Engineer: What is the target?

Analyst: It is a response regulatory domain-containing protein from Alphaproteobacteria, possibly just one domain of it. The site is an acidic helix with exposed hydrophobic side chains, together with neighboring loops.

Engineer: The target sequence is: MSADPSPGAERRILVVEDEYLIAEYITVTLEDLGYVVVGPAPTVPAAIATIASERMDAVLLDANLAGTSSAPIAAELADRGIPFVVVTGYGTLDLATDALQSAPRINKPFTPADIAAILAKLLTP

The starting antibody Fv is: VH: EVQLQQSGPELVKPGASVKISCKASGYTFTSYAIHWVKQSHGKSLEWVGYTDSETGSAGYNQKFKSKATLTLDNSSRTAYMELRSLTSEDSAVYYCVRGEHRRVPPKLDYWGQGTTLTVSS VL: DIKMTQSPSSMYASLGERVTITCKASQGGSSILSWFQQKPGKSPKTLIYRTSRLADGVPSRFSGSGSGQDYSLTISSLEYEDMGIYYCLQRSQTTATFGAGTKLELK

Predicted complex (target, then binder):
Amino acid sequence: MSADPSPGAERRILVVEDEYLIAEYITVTLEDLGYVVVGPAPTVPAAIATIASERMDAVLLDANLAGTSSAPIAAELADRGIPFVVVTGYGTLDLATDALQSAPRINKPFTPADIAAILAKLLTP
Amino acid sequence: EVQLQQSGPELVKPGASVKISCKASGYTFTSYAIHWVKQSHGKSLEWVGYTDSETGSAGYNQKFKSKATLTLDNSSRTAYMELRSLTSEDSAVYYCVRGEHRRVPPKLDYWGQGTTLTVSS
Amino acid sequence: DIKMTQSPSSMYASLGERVTITCKASQGGSSILSWFQQKPGKSPKTLIYRTSRLADGVPSRFSGSGSGQDYSLTISSLEYEDMGIYYCLQRSQTTATFGAGTKLELK
């Protein structure tokens, strides 16, 4: 029996992020932590389509996708009972919808430890 | 057969602008980003930035943000780099490079042949 | 931004030798590190991505390793076709930074 339980074993995380390098960084970080990555989805339509067609245990959701609010995605996730973390940029004063405001948050730039900690907390029964 | 075909060499005067093209073939253009890399004479490689053909967005190395404009045209499967206010420091070989954006780990797996820019007074 | 210190800047090696080239990042925390080979007059060719994964068609004598700030490329047994300049590249959330290159020459 392992002395340290593996976080994120077989857990599937959707990444919703429009910035190519950030999406790559998150994807590599999640895989190194033992998660299966869904997406990345860079737009609201792509994210909604993925949520409808793929299984996922949680979502890392950028609050703003190239100037478009991710509030519709947050609403869809809330309707389906899928937990999510909101990813925000420095200096963002985005007064988001209730769903975005009530979710746990990470600010950019973030570290692998930041991602590990918030997902572990989010996925704990 | 994946190919990135760049426009030919450019000889330009200081202060001018130039637009270098990179025409892609042999793959689904919207599934990849196009990166740009500057190689100064002999050795030095610098990442300039990228265009994401799925979203149309661009990202830049801060050093090049005031020098370069990166665009693309999905209908012609062509990426462009415009360099402005040219000086002799801009003389280099410029490469376009395909970068996978949907698969992890990402690769920079196909390079264009390079475009030589010479800025000469 | 991240500064990549690549060592050595040049080296001579004999056929069949084990060759190691290193890159040290000024900041750690990314496993998105690649190695490239460039022969004279040619475009760079990708050898290794994500620290240790071989690109398609790359001979198994090439390997990559490292973590944190310290990364290396190893050629287990040097062949004539391996002459050229080797570069590392580390990608971050906002940028990508090349090493200055290592010129590998036949002794």

How should I read the results?

Analyst: Every structure and binding outcome here is a prediction, with no measured affinity behind it. Numbering runs sequentially along each chain, and antibody residues are marked VH or VL. Each design is built on the incumbent, the best so far, and compared with it.

Engineer: What does VH E54D do?

Analyst: It is predicted to be harmless but no help, so the starting design stays. In CDR-H2, VH Glu54 rests against target Pro42, which the shorter aspartate only grazes. VL Arg91 picks up contact with target Leu21. The longer reach at this position seems dispensable.

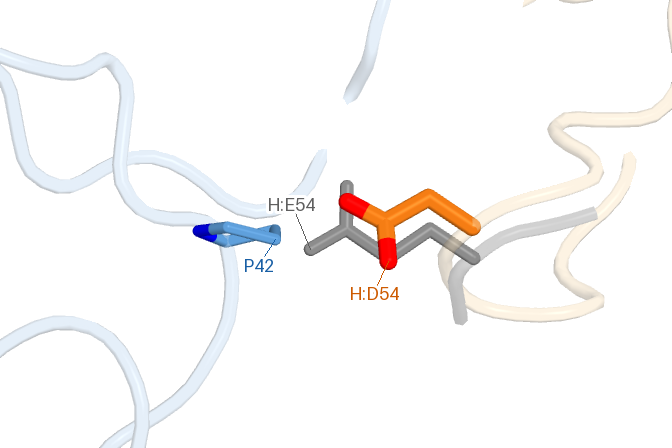
VH E54D beside target Pro42, with the old side chain gray, the new one orange and target residues blue. These views use one predicted model apiece and draw its polar contacts as dashes; the text goes by what most predictions agree on, which may be fewer bonds.

Engineer: And VH R102Q?

Analyst: The calculation finds little difference, and arginine stays. This CDR-H3 residue skims target Gly39 and Pro40, while glutamine skims only Pro40. A hydrogen bond appears between VH His35 and target Tyr20, without a net benefit.

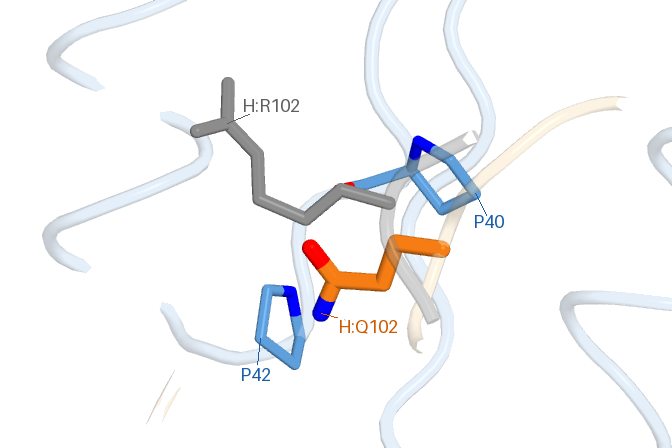
VH R102Q with target Pro40 and Pro42.

Engineer: How does VL T94R fare?

Analyst: It is expected to help, and this design becomes the incumbent. Threonine and arginine both just brush target Leu21 from CDR-L3, although arginine also lies against target Tyr90. Positive charge might suit an acidic surface, but the contacts offer no clear explanation.

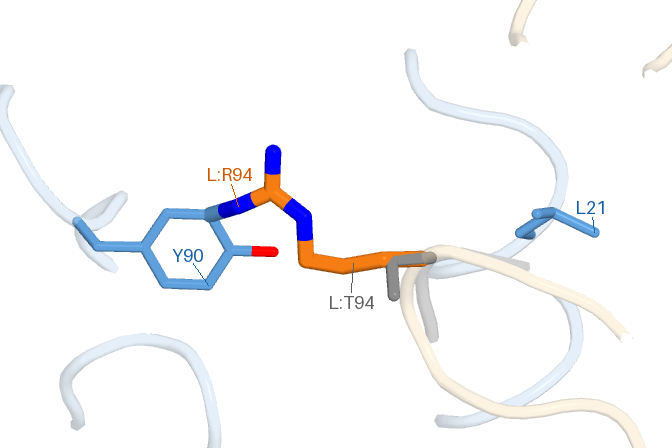
VL T94R with target Leu21 and Tyr90.

Engineer: What about VH E100G?

Analyst: That is a predicted gain, and it is kept. This CDR-H3 position hydrogen-bonds to target Tyr20 through its backbone, so glycine preserves the bond. Removing a carboxylate near an acidic helix may reduce repulsion, or the loop may settle more easily. The unchanged contact cannot tell us which.

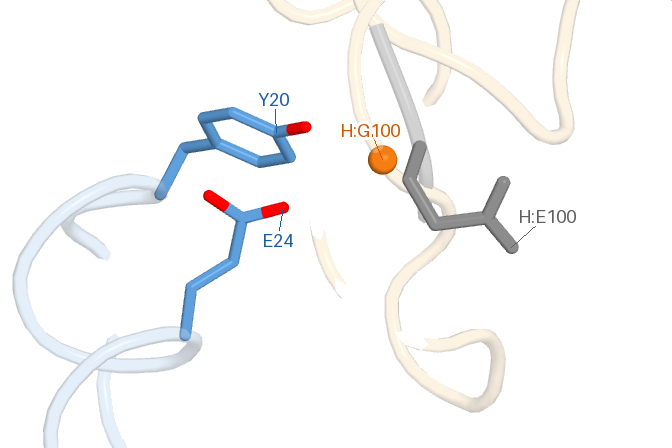
VH E100G with target Tyr20 and Glu24.

Engineer: What happens with VL Q93Y?

Analyst: The design is computed to be about level with the incumbent, which stands. In CDR-L3, glutamine lies against target Tyr25, Pro109 and Phe110 and hydrogen-bonds to the Phe110 backbone. Tyrosine extends the packing to Ile22 and Lys108 but gives up that bond. Meanwhile VL Arg94 leaves target Tyr90 and pairs with Glu19, close to the like charge of Lys108. These changes plausibly cancel.

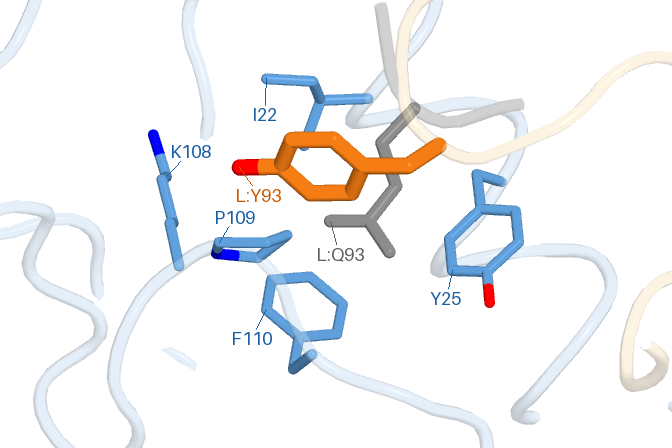
VL Q93Y with target Ile22, Tyr25, Lys108, Pro109 and Phe110.

Engineer: And VH G99S?

Analyst: It is neither favored nor disfavored, so glycine remains. Serine turns a glancing CDR-H3 contact with target Tyr20 into a hydrogen bond. However, VH Gly100 loses its own bond to Tyr20, and VH Pro106 slips off target Val28. The new bond looks like an exchange for existing contacts.

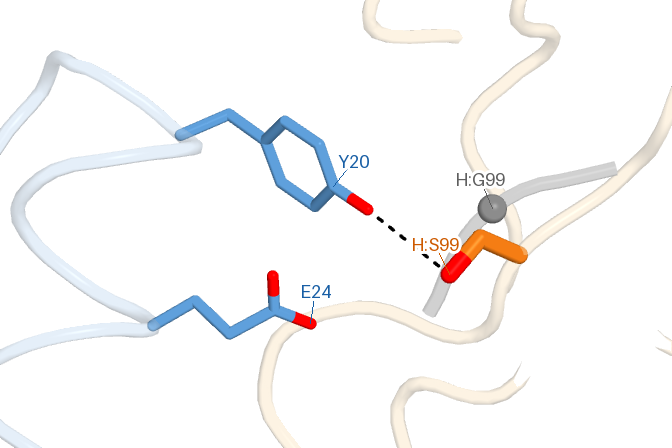
VH G99S with target Tyr20 and Glu24.

Engineer: What do VH H101G, VH P106G and VL S30A do together?

Analyst: The calculation favors them, giving a new incumbent. In CDR-H3, VH Pro106 sits against target Glu24 and Val28, whereas glycine makes a backbone hydrogen bond to Glu24. Glycine has an amide hydrogen to donate, which proline lacks. Neighboring VH Pro105 now covers target Thr27 and Val28, and VH position 101 trades a faint contact with target Tyr20 for one with Glu24.

In CDR-L1, VL Ala30 keeps serine's contact with target Tyr25 and adds Pro112. VL Ser31 loses its bond to target Asp32, and VL Arg94 leaves Tyr90. A better-seated CDR-H3 is a plausible reason for the gain, but no single replacement can take the credit.

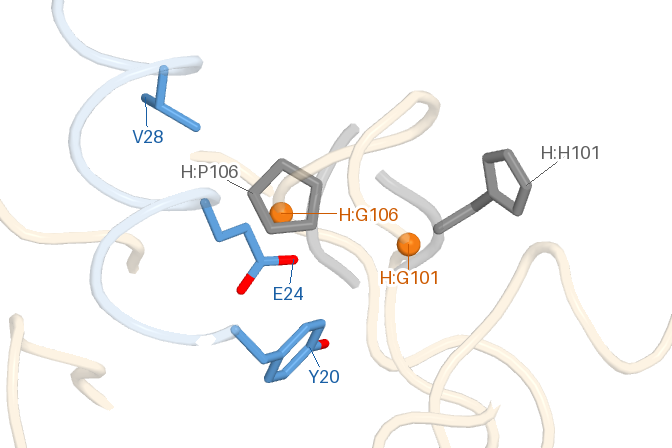
VH P106G and VH H101G with target Tyr20, Glu24 and Val28.

Engineer: How about VH P105T with VL S92K and VL Q93N?

Analyst: They are expected to hurt badly and are dropped. Threonine keeps proline's contacts with target Glu24 and Thr27 but misses Val28. In CDR-L3, VL Ser92 grazes target Leu21, while lysine finds no lasting partner. VL Asn93, shorter than glutamine, loses target Pro109 and Phe110, including the backbone bond, and only brushes Leu21, Ile22 and Tyr25.

VH His35 also loses its packing against target Tyr20. VL Arg94 gains a salt bridge to target Glu19 and contact with Ile22, apparently too little to compensate. The damage cannot be assigned to one replacement.

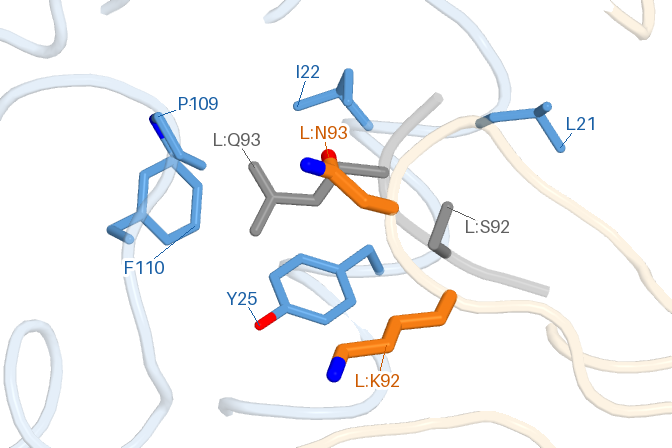
VL Q93N and VL S92K with target Leu21, Ile22, Tyr25, Pro109 and Phe110.

Engineer: What comes of VH Y50R, VH D52S and VL R50M?

Analyst: A large predicted loss, so the incumbent holds. The design has no reliable modelled placement, which leaves only the old contacts to interpret. In CDR-H2, VH Tyr50 covers target Tyr20 and Leu21, and VH Asp52 also meets Tyr20. In CDR-L2, VL Arg50 lies over target Val28 and forms salt bridges with Glu31 and Asp32. Removing aromatic packing and charge pairing together may unseat both ends of the helix.

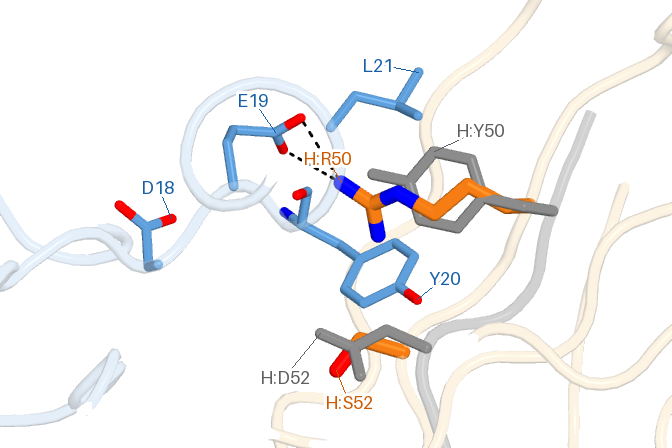
VH Y50R and VH D52S with target Asp18, Glu19, Tyr20 and Leu21.

Engineer: And VL I32L with VL R91L?

Analyst: The pair is computed to be favorable and joins the incumbent. In CDR-L1, VL Leu32 retains isoleucine's contacts with target Glu24 and Val28 and adds Tyr25. In CDR-L3, VL Leu91 gives up arginine's salt bridge to target Glu24 and nestles against Leu21. VL Gln93 also reaches target Ile22. Fuller coverage of the helix's hydrophobic face seems to outweigh the lost salt bridge, though the two replacements are not tested separately.

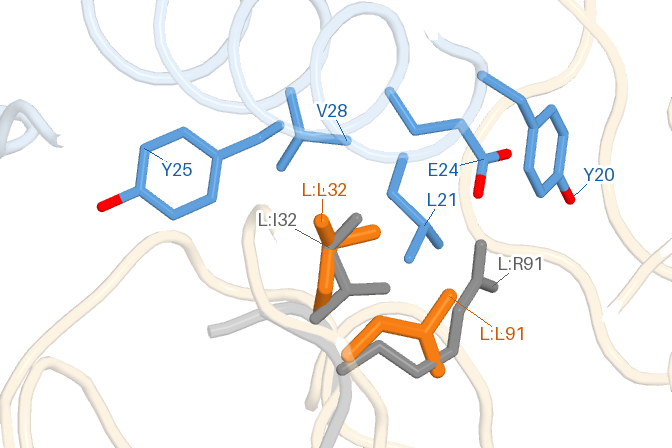
VL I32L and VL R91L with target Tyr20, Leu21, Glu24, Tyr25 and Val28.

Engineer: What is the effect of VH H35L with VL R50K?

Analyst: It is predicted to be harmful, and neither is retained. In CDR-H1, leucine still contacts target Tyr20 but cannot make histidine's hydrogen bond. Lysine keeps target Val28 and the Glu31 salt bridge, but misses Asp32, which VL Ser31 now hydrogen-bonds instead. Packing is also lost between VH Asp52 and target Tyr20, VH Pro105 and target Val28, and VL Gln93 and target Ile22. Either replacement could be responsible.

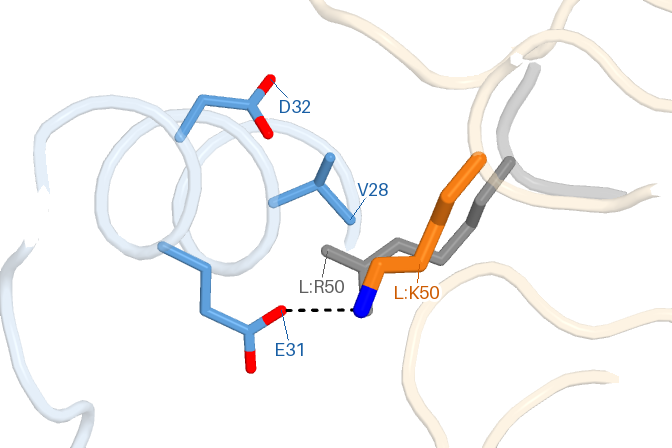
VL R50K with target Val28, Glu31 and Asp32.

Engineer: What about VL R50G alone?

Analyst: It is disfavored by the calculation, so arginine stays. Glycine makes no persistent contact, abandoning target Val28, Glu31 and Asp32. This design isolates the position and suggests that arginine's long stem and charged tip suit a hydrophobic residue beside two carboxylates.

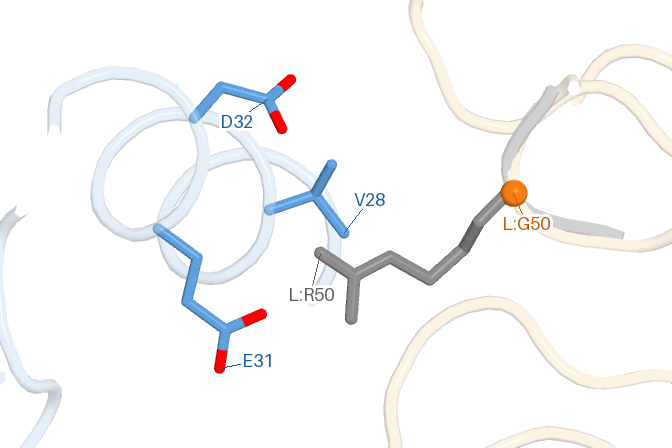
VL R50G with target Val28, Glu31 and Asp32.

Engineer: How does VL R94S compare?

Analyst: It is computed to be neutral, leaving the incumbent in place. Serine, like arginine, only brushes target Leu21. Whatever lies behind the earlier predicted gain over threonine, positive charge does not seem necessary here in the present design.

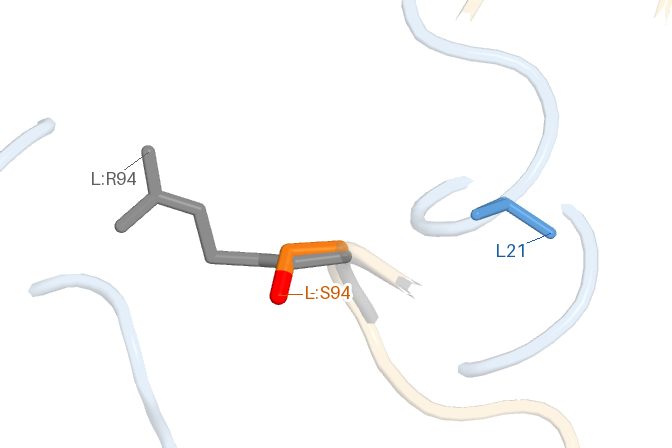
VL R94S with target Leu21.

Engineer: And VL G29S?

Analyst: No real change is predicted, and glycine is retained. Both residues skim target Tyr25 and Pro112 from CDR-L1, so the hydroxyl appears to add little. VH His35 loses its packing against target Tyr20 without an evident cost.

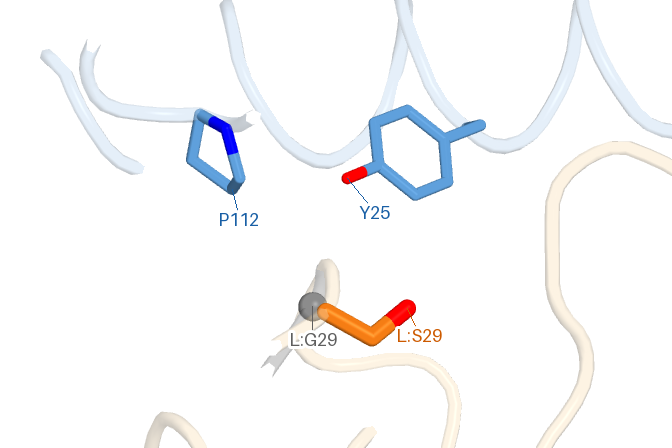
VL G29S with target Tyr25 and Pro112.

Engineer: What does VL R94I do?

Analyst: It is expected neither to help nor to hurt, so the incumbent stands. Isoleucine exchanges arginine's faint contact with target Leu21 for packing against Tyr90. Charged, small polar and hydrophobic side chains fare alike here, suggesting a tolerant position.

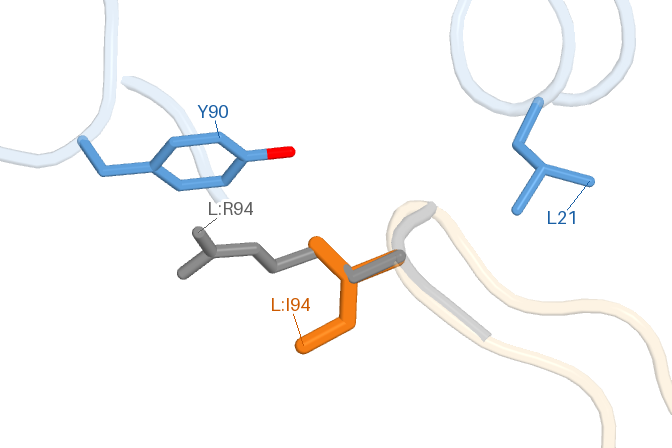
VL R94I with target Leu21 and Tyr90.

Engineer: Which design is best overall?

Analyst: The one carrying VH E100G, H101G and P106G, with VL S30A, I32L, R91L and T94R. It is strongly favored over the start, and its modelled interface is confident.

Its sequence is: VH: EVQLQQSGPELVKPGASVKISCKASGYTFTSYAIHWVKQSHGKSLEWVGYTDSETGSAGYNQKFKSKATLTLDNSSRTAYMELRSLTSEDSAVYYCVRGGGRRVPGKLDYWGQGTTLTVSS VL: DIKMTQSPSSMYASLGERVTITCKASQGGASLLSWFQQKPGKSPKTLIYRTSRLADGVPSRFSGSGSGQDYSLTISSLEYEDMGIYYCLQLSQRTATFGAGTKLELK

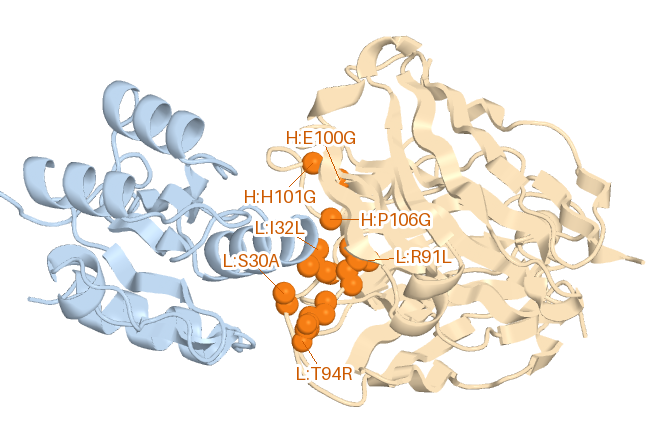
The final complex, with the target pale blue, the binder pale orange and side chains that differ from the start as orange spheres.

Engineer: So what does this target want from a binder?

Analyst: The predictions favor close coverage of the helix's hydrophobic face, with polar partners around it. Target Tyr20 is enclosed by VH Ala33, His35, Tyr50 and Asp52, with hydrogen bonds from His35 and the VH Gly100 backbone. Target Leu21 takes aromatic or aliphatic partners in VH Trp47, VH Tyr50 and VL Leu91. Nonpolar VL Ala30, VL Leu32 and VH Pro105 cover the stretch from target Glu24 to Val28.

In CDR-H3, the favored design uses glycines at VH 100, 101 and 106, the last bonding to target Glu24 through its backbone. VL position 50 suits arginine, which spans target Glu31 and Asp32. VL position 93 appears to need enough reach for target Pro109 and Phe110, as glutamine and tyrosine have.

The predictions argue against glutamate at VH 100, stripping away the side chain of VL Arg50, and combinations that loosen the hold on target Tyr20 and Val28. They show little reward for the small changes tried at peripheral VH 54 and VL 29, or for a new hydrogen bond that displaces an existing one.